# Antibody variants against a glutaredoxin family protein from Actinomycetes

Target (residues unprefixed): MVEITLIAKPGCHLCDEARPIVERVVAGFDGVAMTEVSILDDPALEARWADDIPVVLIDGRPHSSWRVDPEKLADRIRSRLTA

Starting Fv (heavy chain H:, light chain L:, each numbered sequentially): VH: EVQLQESGPSLVKPSQTLSLTCSVTGDSVTSDYSSWIRKFPGNKLEYMGYIDHDGSTRYHPSLKSRISITRDTSKNQYYLQLNSVTTEDTATYYCARLGGAYWGQGTSVTVSS VL: DIVLTQSPATLSVTPGDSVSLSCRASQSVLAFLHWYQQKSHESPRLLIKYADILESGIPSRFSGSGSGTDFTLSINSVETEDFGMYFCQQVLRFPYTFGGGTKLEIK

Predicted structure:
């Protein structure tokens, strides 16, 4: 199971652009789970990530910030699923 | 409202360099990918490449030795330079942004002796 | 490069007909496919992004479906302003290739 986390907040334009990209990449694979978390709900996430949102984590590790490249995300997920 | 406008020559001789300008209004040139796309006679579209917010570029492999995409943030413009053109580079050239949501009107370029 | 094959090359219809245009990819592009309309002497106009999301300002008679390698643009009850060229573009893997187009023309 590969876990994808999108760290975002409400009203964030870059987050709104990234969300459909991440959703559509994740939907292309079996064995992948996605969650979205808001920095408004977690002061530790806000302290760490507020200037970098949207952040994509793959199994808890940073993958990208601001813009999501669907090719790179898909390739990384595929690599994790085949390992 | 975001508007894009191409400018540059309509006629270029073979072996010369084609230079085009895209002027951006209503948005910053650094807020999104800035791309060049061309349409050949016969309705074939080709994505030539882009420049990203951080200045990094990506170019179509067939053009990589001849193409340069640059920008000037103070003028809110970005540019296409295509070296060593041939008649096969005759096309309508478009600038485009926001994943294809905004296109310029296009500029027709003929490469001919 | 990912090749996109659009069919049919030309589709002749009467206003009011409903039509479907096909785009097939040489390998999976997941849902990363856009549809454009281009009328004579105009720039391309984005209709559908990411296979099935209708772009703001586009009439609801346009819709998109598909994923992987097989995609469809549907126009419910074609209007006279809909005649022109339609292109698909994959946006998963660079270079972001286009299909060869379908011409929608009046019968």
């Amino acid at each position: 199971m590969v876990e994808i986390t999108l760290i975002a907040k409400p009203g964030c334009h870059l987050c709104d652009e990234a969300r459909p990209i991440v959703e559509r990449v994740v939907a292309g694979f079996d064995g992948v789970a996605m969650t979205e978390v808001s920095i408004l709900d977690d002061p530790a996430l806000e302290a760490r990530w507020a200037d970098d949102i949207p952040v994509v984590l793959i199994d808890g590790r940073p993958h990208s910030s601001w813009r999501v490249d669907p090719e790179k995300l898909a390739d990384r997920i595929r690599s994790r699923l085949t390992a | 409202e975001v508007q894009l406008q191409e400018s540059g020559p309509s006629l270029v001789k073979p072996s010369q360099t084609l230079s085009l300008t895209c002027s951006v209004t209503g948005d910053s040139v650094t807020s999104d990918y800035s791309s060049w796309i061309r349409k050949f006679p016969g309705n074939k579209l080709e994505y030539m490449g882009y420049i990203d917010h951080d200045g990094s570029t990506r170019y179509h492999p067939s053009l990589k030795s001849r193409i340069s995409i640059t920008r000037d943030t103070s003028k809110n413009q970005y540019y296409l330079q295509l070296n060593s053109v041939t008649t096969e580079d005759t096309a309508t050239y478009y600038c485009a942004r926001l994943g294809g949501a905004y296109w310029g009107q296009g500029t027709s370029v003929t490469v001919s002796s | 490069d990912i090749v996109l094959t659009q069919s049919p090359a030309t589709l002749s219809v009467t206003p009011g007909d409903s039509v479907s245009l096909s785009c097939r990819a040489s390998q999976s592009v997941l849902a990363f496919l856009h549809w454009y309309q281009q009328k004579s002497h105009e720039s391309p106009r984005l209709l559908i992004k990411y296979a099935d999301i209708l772009e703001s300002g586009i009439p609801s008679r346009f819709s998109g479906s598909g994923s992987g390698t097989d995609f469809t643009l549907s126009i419910n009850s074609v209007e006279t302003e809909d005649f022109g060229m339609y292109f698909c573009q994959q946006v998963l893997r660079f270079p972001y290739t286009f299909g060869g187009g379908t011409k929608l023309e009046i019968k």

All structures and outcomes here are computed predictions, untested by experiment.

## H:D32K/L:L92M

What follows from reversing a CDR-H1 charge and lengthening a CDR-L3 side chain?

Prediction: Predicted affinity is about unchanged. H:Lys32 loses the aspartate's salt bridge to Arg67, while L:Met92 packs against Pro70 as leucine does. A new bridge from H:Arg58 to Asp69 may compensate. The starting design remains the parent sequence.

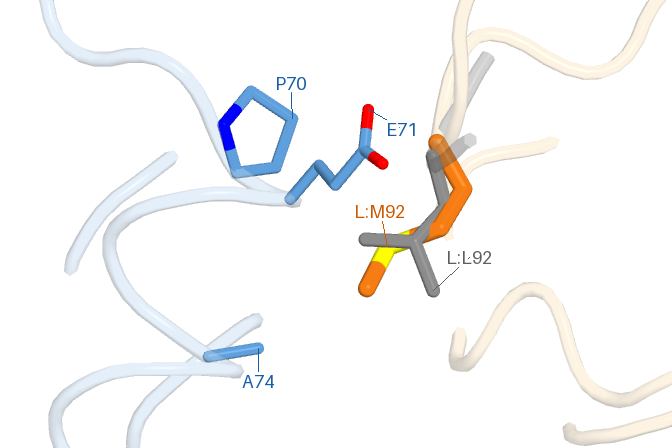
L:L92M near Pro70, Glu71 and Ala74, with the old side chain gray, the new orange and target residues blue. The close-ups each come from a single predicted structure, whose polar contacts are dashed; only those that persist from model to model count as bonds in the text.

## H:R58M/L:Y50G

How do methionine in CDR-H2 and glycine in CDR-L2 fare?

Prediction: The variant is predicted to bind far worse, with no reliable placement. Methionine cannot reproduce H:Arg58's salt bridge to Glu71, and glycine lacks the ring L:Tyr50 lays against Ile21 and Arg24. Either loss could be responsible.

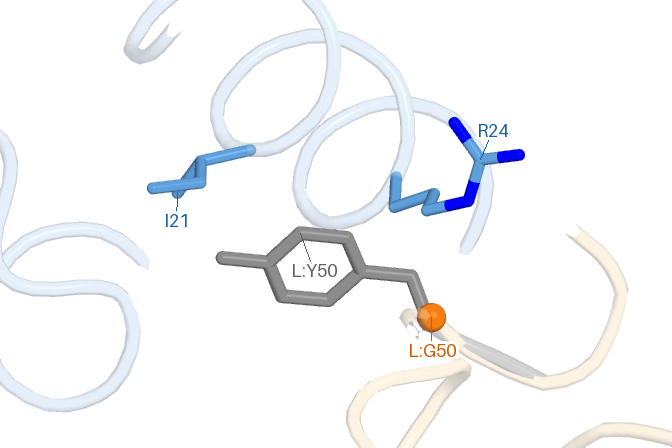
L:Y50G near Ile21 and Arg24, overlaid on the parent's pose.

## L:Y50Q/L:R93Y

What do glutamine in CDR-L2 and tyrosine in CDR-L3 do?

Prediction: Predicted binding is far weaker, and the pose is uncertain. L:Arg93 pairs with Glu71 and Asp75 despite the like-charged Arg78 nearby. Losing those bridges, or trading L:Tyr50's packing surface for a polar amide, may be the cause.

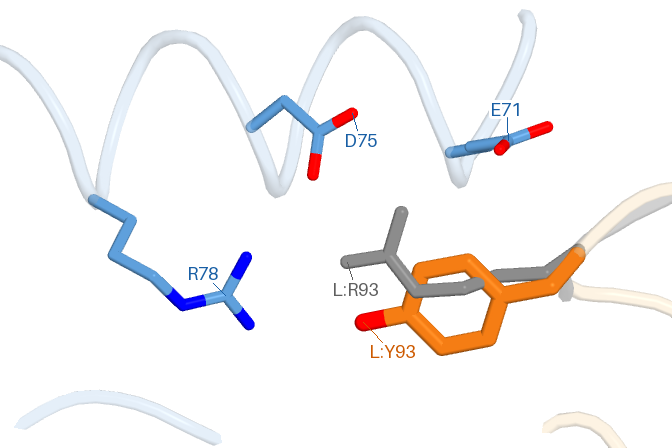
L:R93Y near Glu71, Asp75 and Arg78, overlaid on the parent's pose.

## H:D32Y/L:L30Y

What happens with a new tyrosine in each CDR1?

Prediction: Predicted affinity falls sharply, leaving no dependable pose. H:Asp32's bridge to Arg67 goes, but an earlier variant tolerates that loss. Crowding is plausible where L:Leu30 lightly touches Val25 and Gly28, though neither replacement is tested alone.

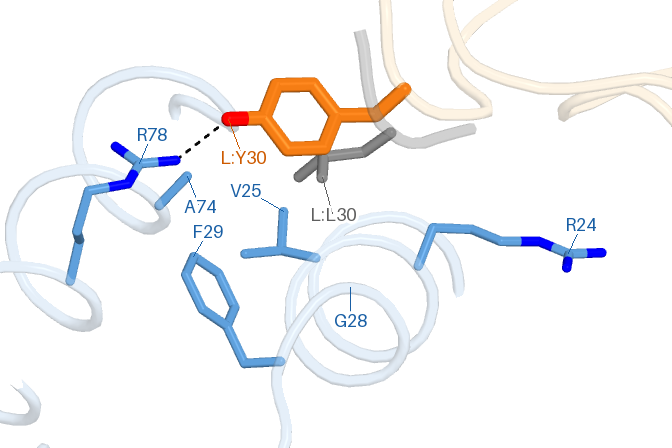
L:L30Y near Arg24, Val25, Gly28, Phe29, Ala74 and Arg78.

## L:F94R

How does arginine compare with phenylalanine in CDR-L3?

Prediction: This variant is expected to be a far stronger binder. L:Phe94 only grazes Glu71, whereas L:Arg94 forms salt bridges with Asp69 and Glu71, plus a backbone hydrogen bond to Glu71. Matching this acidic patch apparently outweighs the loss of H:Arg58's bridge to Glu71. The variant becomes the parent sequence.

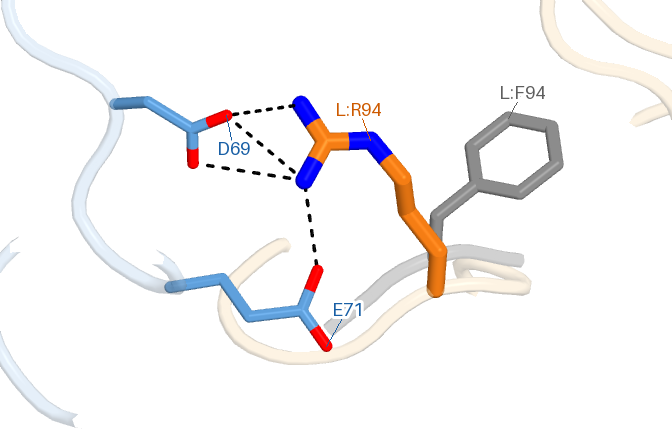
L:F94R near Asp69 and Glu71.

## L:A31G/L:F32L

What comes of shrinking two neighbors in CDR-L1?

Prediction: Predicted affinity rises. L:Gly31 gives up most of alanine's contact with Arg24. L:Leu32 keeps Pro70 but loses phenylalanine's packing on Ile21, Arg24 and Val25, and L:Arg94 loses its backbone hydrogen bond. However, L:Leu30 now rests on Val25 and Gly28, and L:Tyr50 reaches Pro20, suggesting that less bulk lets the loops settle against the helix. Both replacements join the parent sequence.

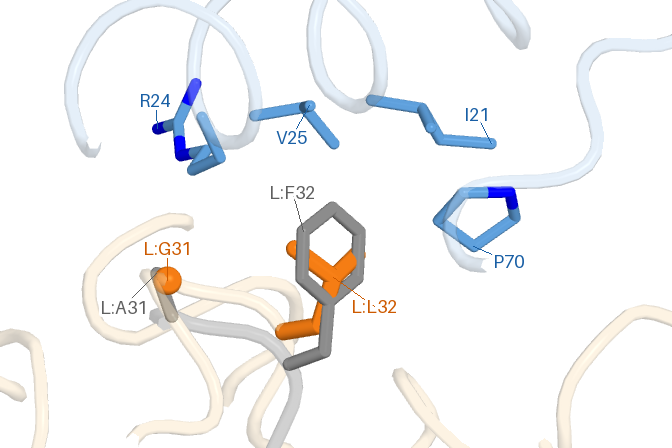
L:A31G/L:F32L near Ile21, Arg24, Val25 and Pro70.

## H:S31G/H:D52L

What if two polar heavy-chain side chains are replaced?

Prediction: The variant is predicted to bind much worse and cannot be placed with confidence. In the parent, H:Ser31 makes a backbone hydrogen bond to Arg67, which H:Asp52 just brushes. A looser loop or lost negative charge near Arg67 could be responsible.

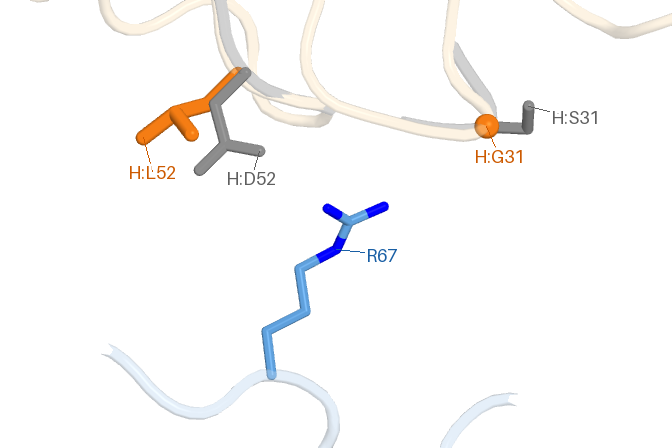
H:S31G/H:D52L near Arg67, overlaid on the parent's pose.

## L:L92I

Does swapping leucine for its isomer in CDR-L3 matter?

Prediction: Predicted binding is far weaker. Both residues pack against Pro70. Elsewhere, H:Ser31 loses Arg67, L:Leu30 loses Gly28 and L:Ile53 loses Pro20, while H:His53 gains Trp66 and L:Leu32 gains Ile21. Branching nearer the backbone may shift the fit, but the contacts hardly explain so large a drop.

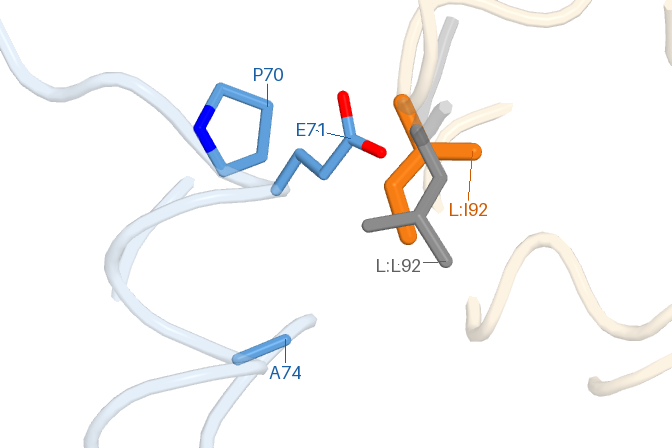
L:L92I near Pro70, Glu71 and Ala74.

## L:L30D/L:Y50L

How do aspartate in CDR-L1 and leucine in CDR-L2 fare?

Prediction: Predicted affinity falls steeply, and no clear pose emerges. Aspartate puts a charge where L:Leu30 meets nonpolar Val25 and Gly28, probably a poor match. L:Tyr50 also loses the ring covering Pro20, Ile21 and Arg24, so the cause is unresolved.

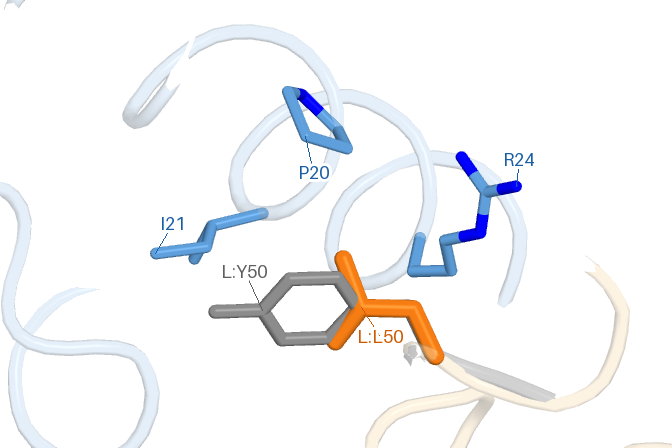
L:Y50L near Pro20, Ile21 and Arg24, overlaid on the parent's pose.

## H:R58E/L:L92K

What follows from an acid in CDR-H2 and a base in CDR-L3?

Prediction: This is expected to be a much weaker binder, with an uncertain pose. H:Arg58 now only skims Glu71, but glutamate there could repel it. Lysine also brings a charge to L:Leu92's nonpolar contact with Pro70.

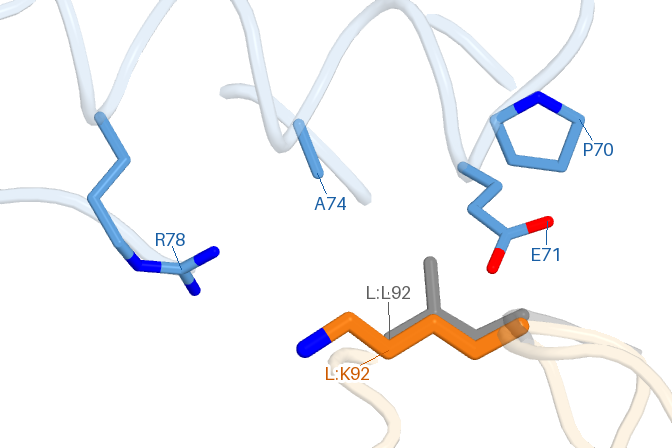
L:L92K near Pro70, Glu71, Ala74 and Arg78, overlaid on the parent's pose.

## L:Y50L/L:R94N

What happens when leucine in CDR-L2 accompanies asparagine in CDR-L3?

Prediction: The variant is predicted to bind worse. L:Leu50 preserves tyrosine's packing and backbone hydrogen bond to Arg24, but neutral L:Asn94 loses both salt bridges, the likelier cost. H:Arg58 picks up Asp69, while H:Asp32 approaches the like-charged Glu17.

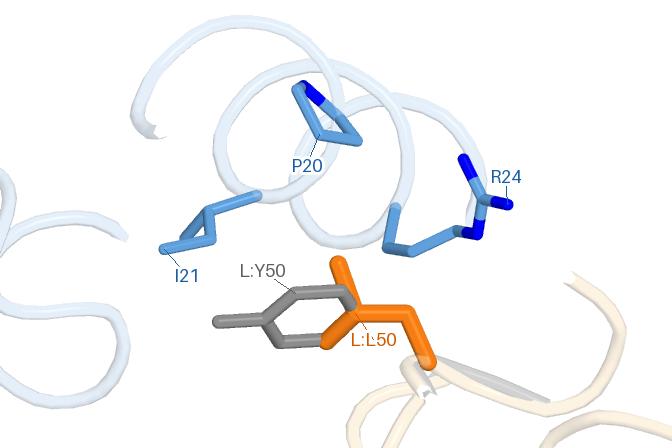
L:Y50L near Pro20, Ile21 and Arg24.

## L:I53L

What does swapping isoleucine for leucine do in CDR-L2?

Prediction: Predicted binding is essentially level. Either side chain packs against Pro20 and Arg24, suggesting that branching matters little here. The parent sequence keeps L:Ile53.

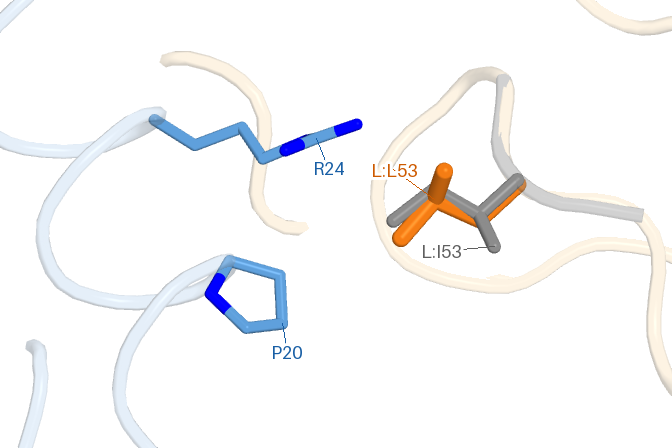
L:I53L near Pro20 and Arg24.

## H:D52Y/L:R94K

How do tyrosine in CDR-H2 and lysine in CDR-L3 fare?

Prediction: Predicted affinity drops greatly, without a trustworthy pose. Lysine keeps the charge but may not span Asp69 and Glu71 as arginine's broad guanidinium does. Alternatively, tyrosine may fit poorly where H:Asp52 sits beside Arg67.

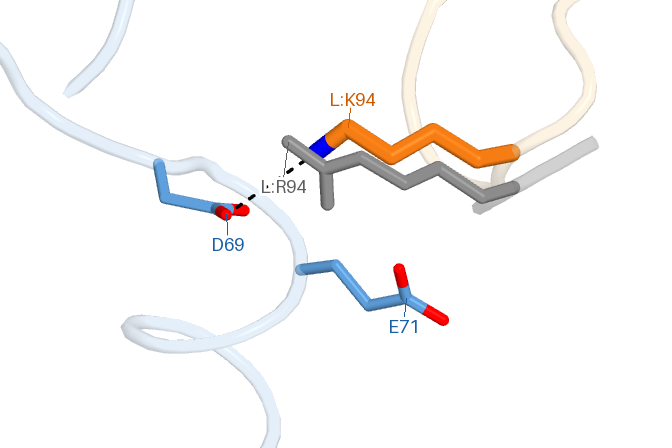
L:R94K near Asp69 and Glu71.

## H:H53Y/L:L30T

What comes of a larger CDR-H2 ring and a smaller CDR-L1 side chain?

Prediction: Predicted binding is stronger. H:Tyr53 packs against Arg67, which histidine scarcely reaches, and L:Thr30 retains leucine's contacts with Val25 and Gly28. L:Gly31 gains a backbone-to-backbone hydrogen bond with Arg24, and L:Leu32 adds Val25. Either replacement may drive the gain, and both enter the parent sequence.

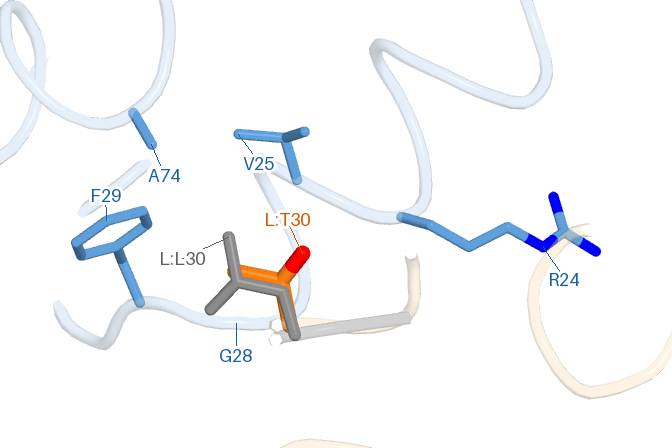
L:L30T near Arg24, Val25, Gly28, Phe29 and Ala74.

## L:D52G/L:R94D

What if CDR-L2 loses an aspartate and CDR-L3 gains one?

Prediction: The variant is predicted to bind far worse, and its placement is unreliable. Glycine removes L:Asp52's salt bridge to Arg24. L:Asp94 would face Asp69 and Glu71, probably turning attraction into repulsion.

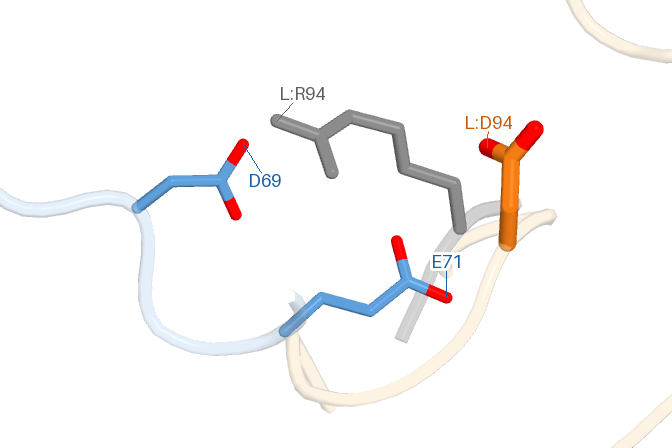
L:R94D near Asp69 and Glu71, overlaid on the parent's pose.

## H:S31D/H:R58H

What do aspartate in CDR-H1 and histidine in CDR-H2 do?

Prediction: Predicted affinity holds roughly steady. H:Asp31 makes a backbone hydrogen bond to Arg67, which serine now only grazes, while H:His58 loses arginine's faint contact with Glu71. Both positions seem peripheral here, and the parent sequence stands.

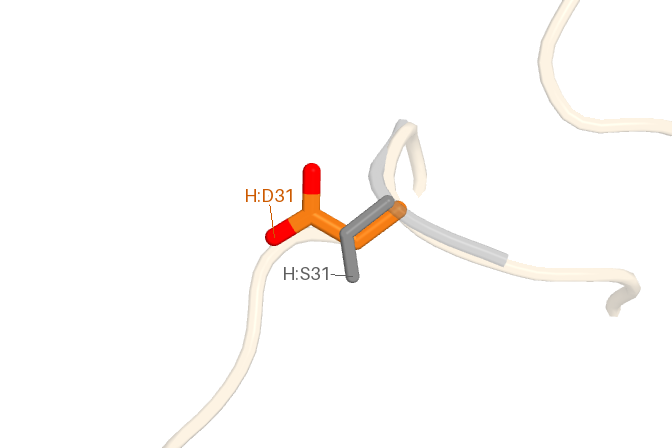
H:S31D, with no target residue close enough to be drawn.

## H:S31N/L:R94F

What happens when CDR-H1 gains asparagine and CDR-L3 regains phenylalanine?

Prediction: This is expected to be a weaker binder. H:Asn31 adds a backbone hydrogen bond to Arg67, and H:Arg58 recovers its bridge to Glu71. Neither appears to make up for L:Arg94's lost salt bridges and hydrogen bond.

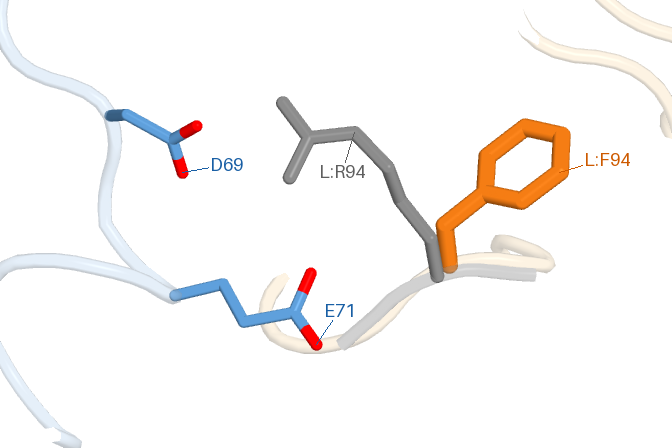
L:R94F near Asp69 and Glu71.

## L:L32F/L:Y50F

How does phenylalanine fare in both CDR-L1 and CDR-L2?

Prediction: Predicted binding is much weaker, with no convincing pose. L:Phe32, accommodated in the starting design, may now crowd Arg24, Val25 and Pro70. L:Tyr50 loses only its hydroxyl, and leucine keeps that position's contacts without one, so crowding is plausible but unproven.

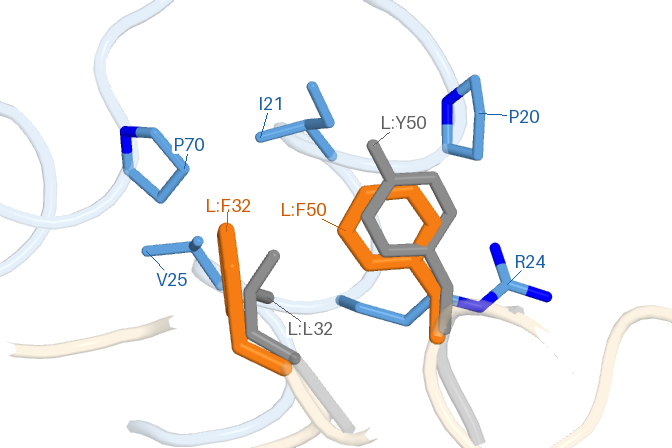
L:L32F/L:Y50F near Pro20, Ile21, Arg24, Val25 and Pro70, overlaid on the parent's pose.

## What the target wants

The best design carries H:H53Y/L:L30T/L:A31G/L:F32L/L:F94R. It has a confidently modelled interface and is predicted to bind far better than the start.

Final sequence: VH: EVQLQESGPSLVKPSQTLSLTCSVTGDSVTSDYSSWIRKFPGNKLEYMGYIDYDGSTRYHPSLKSRISITRDTSKNQYYLQLNSVTTEDTATYYCARLGGAYWGQGTSVTVSS VL: DIVLTQSPATLSVTPGDSVSLSCRASQSVTGLLHWYQQKSHESPRLLIKYADILESGIPSRFSGSGSGTDFTLSINSVETEDFGMYFCQQVLRRPYTFGGGTKLEIK

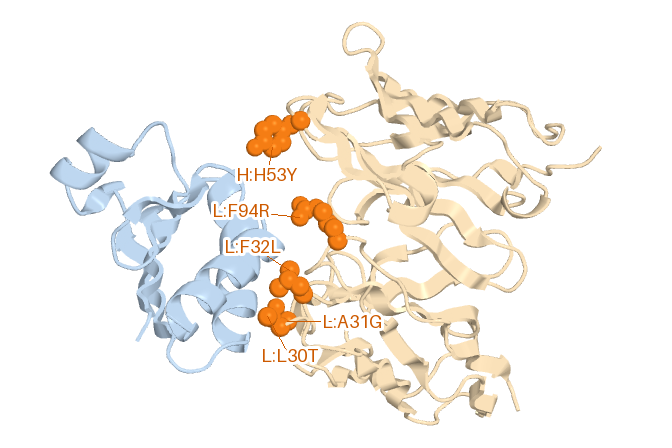
The final complex, with the target pale blue, the binder pale orange and side chains that differ from the start as orange spheres.

The predictions favor an interface carried by the light chain. The clearest preference is for L:Arg94 against Asp69 and Glu71, alongside L:Arg93 pairing with Glu71 and Asp75. An acid, L:Asp52, complements Arg24.

Along the helix from Pro20 to Gly28, they favor compact L:Thr30, L:Gly31 and L:Leu32, supported by packing from L:Tyr50 and either isoleucine or leucine at L:53. L:Leu92 covers Pro70, and H:Tyr53 adds a ring against Arg67.

The predictions disfavor isoleucine at L:92. Less certainly, because these replacements come in pairs, they argue against losing L:Arg94 or L:Arg93, placing acids opposite Asp69 and Glu71, adding bulk or charge to CDR-L1, and replacing L:Tyr50 or H:Asp52.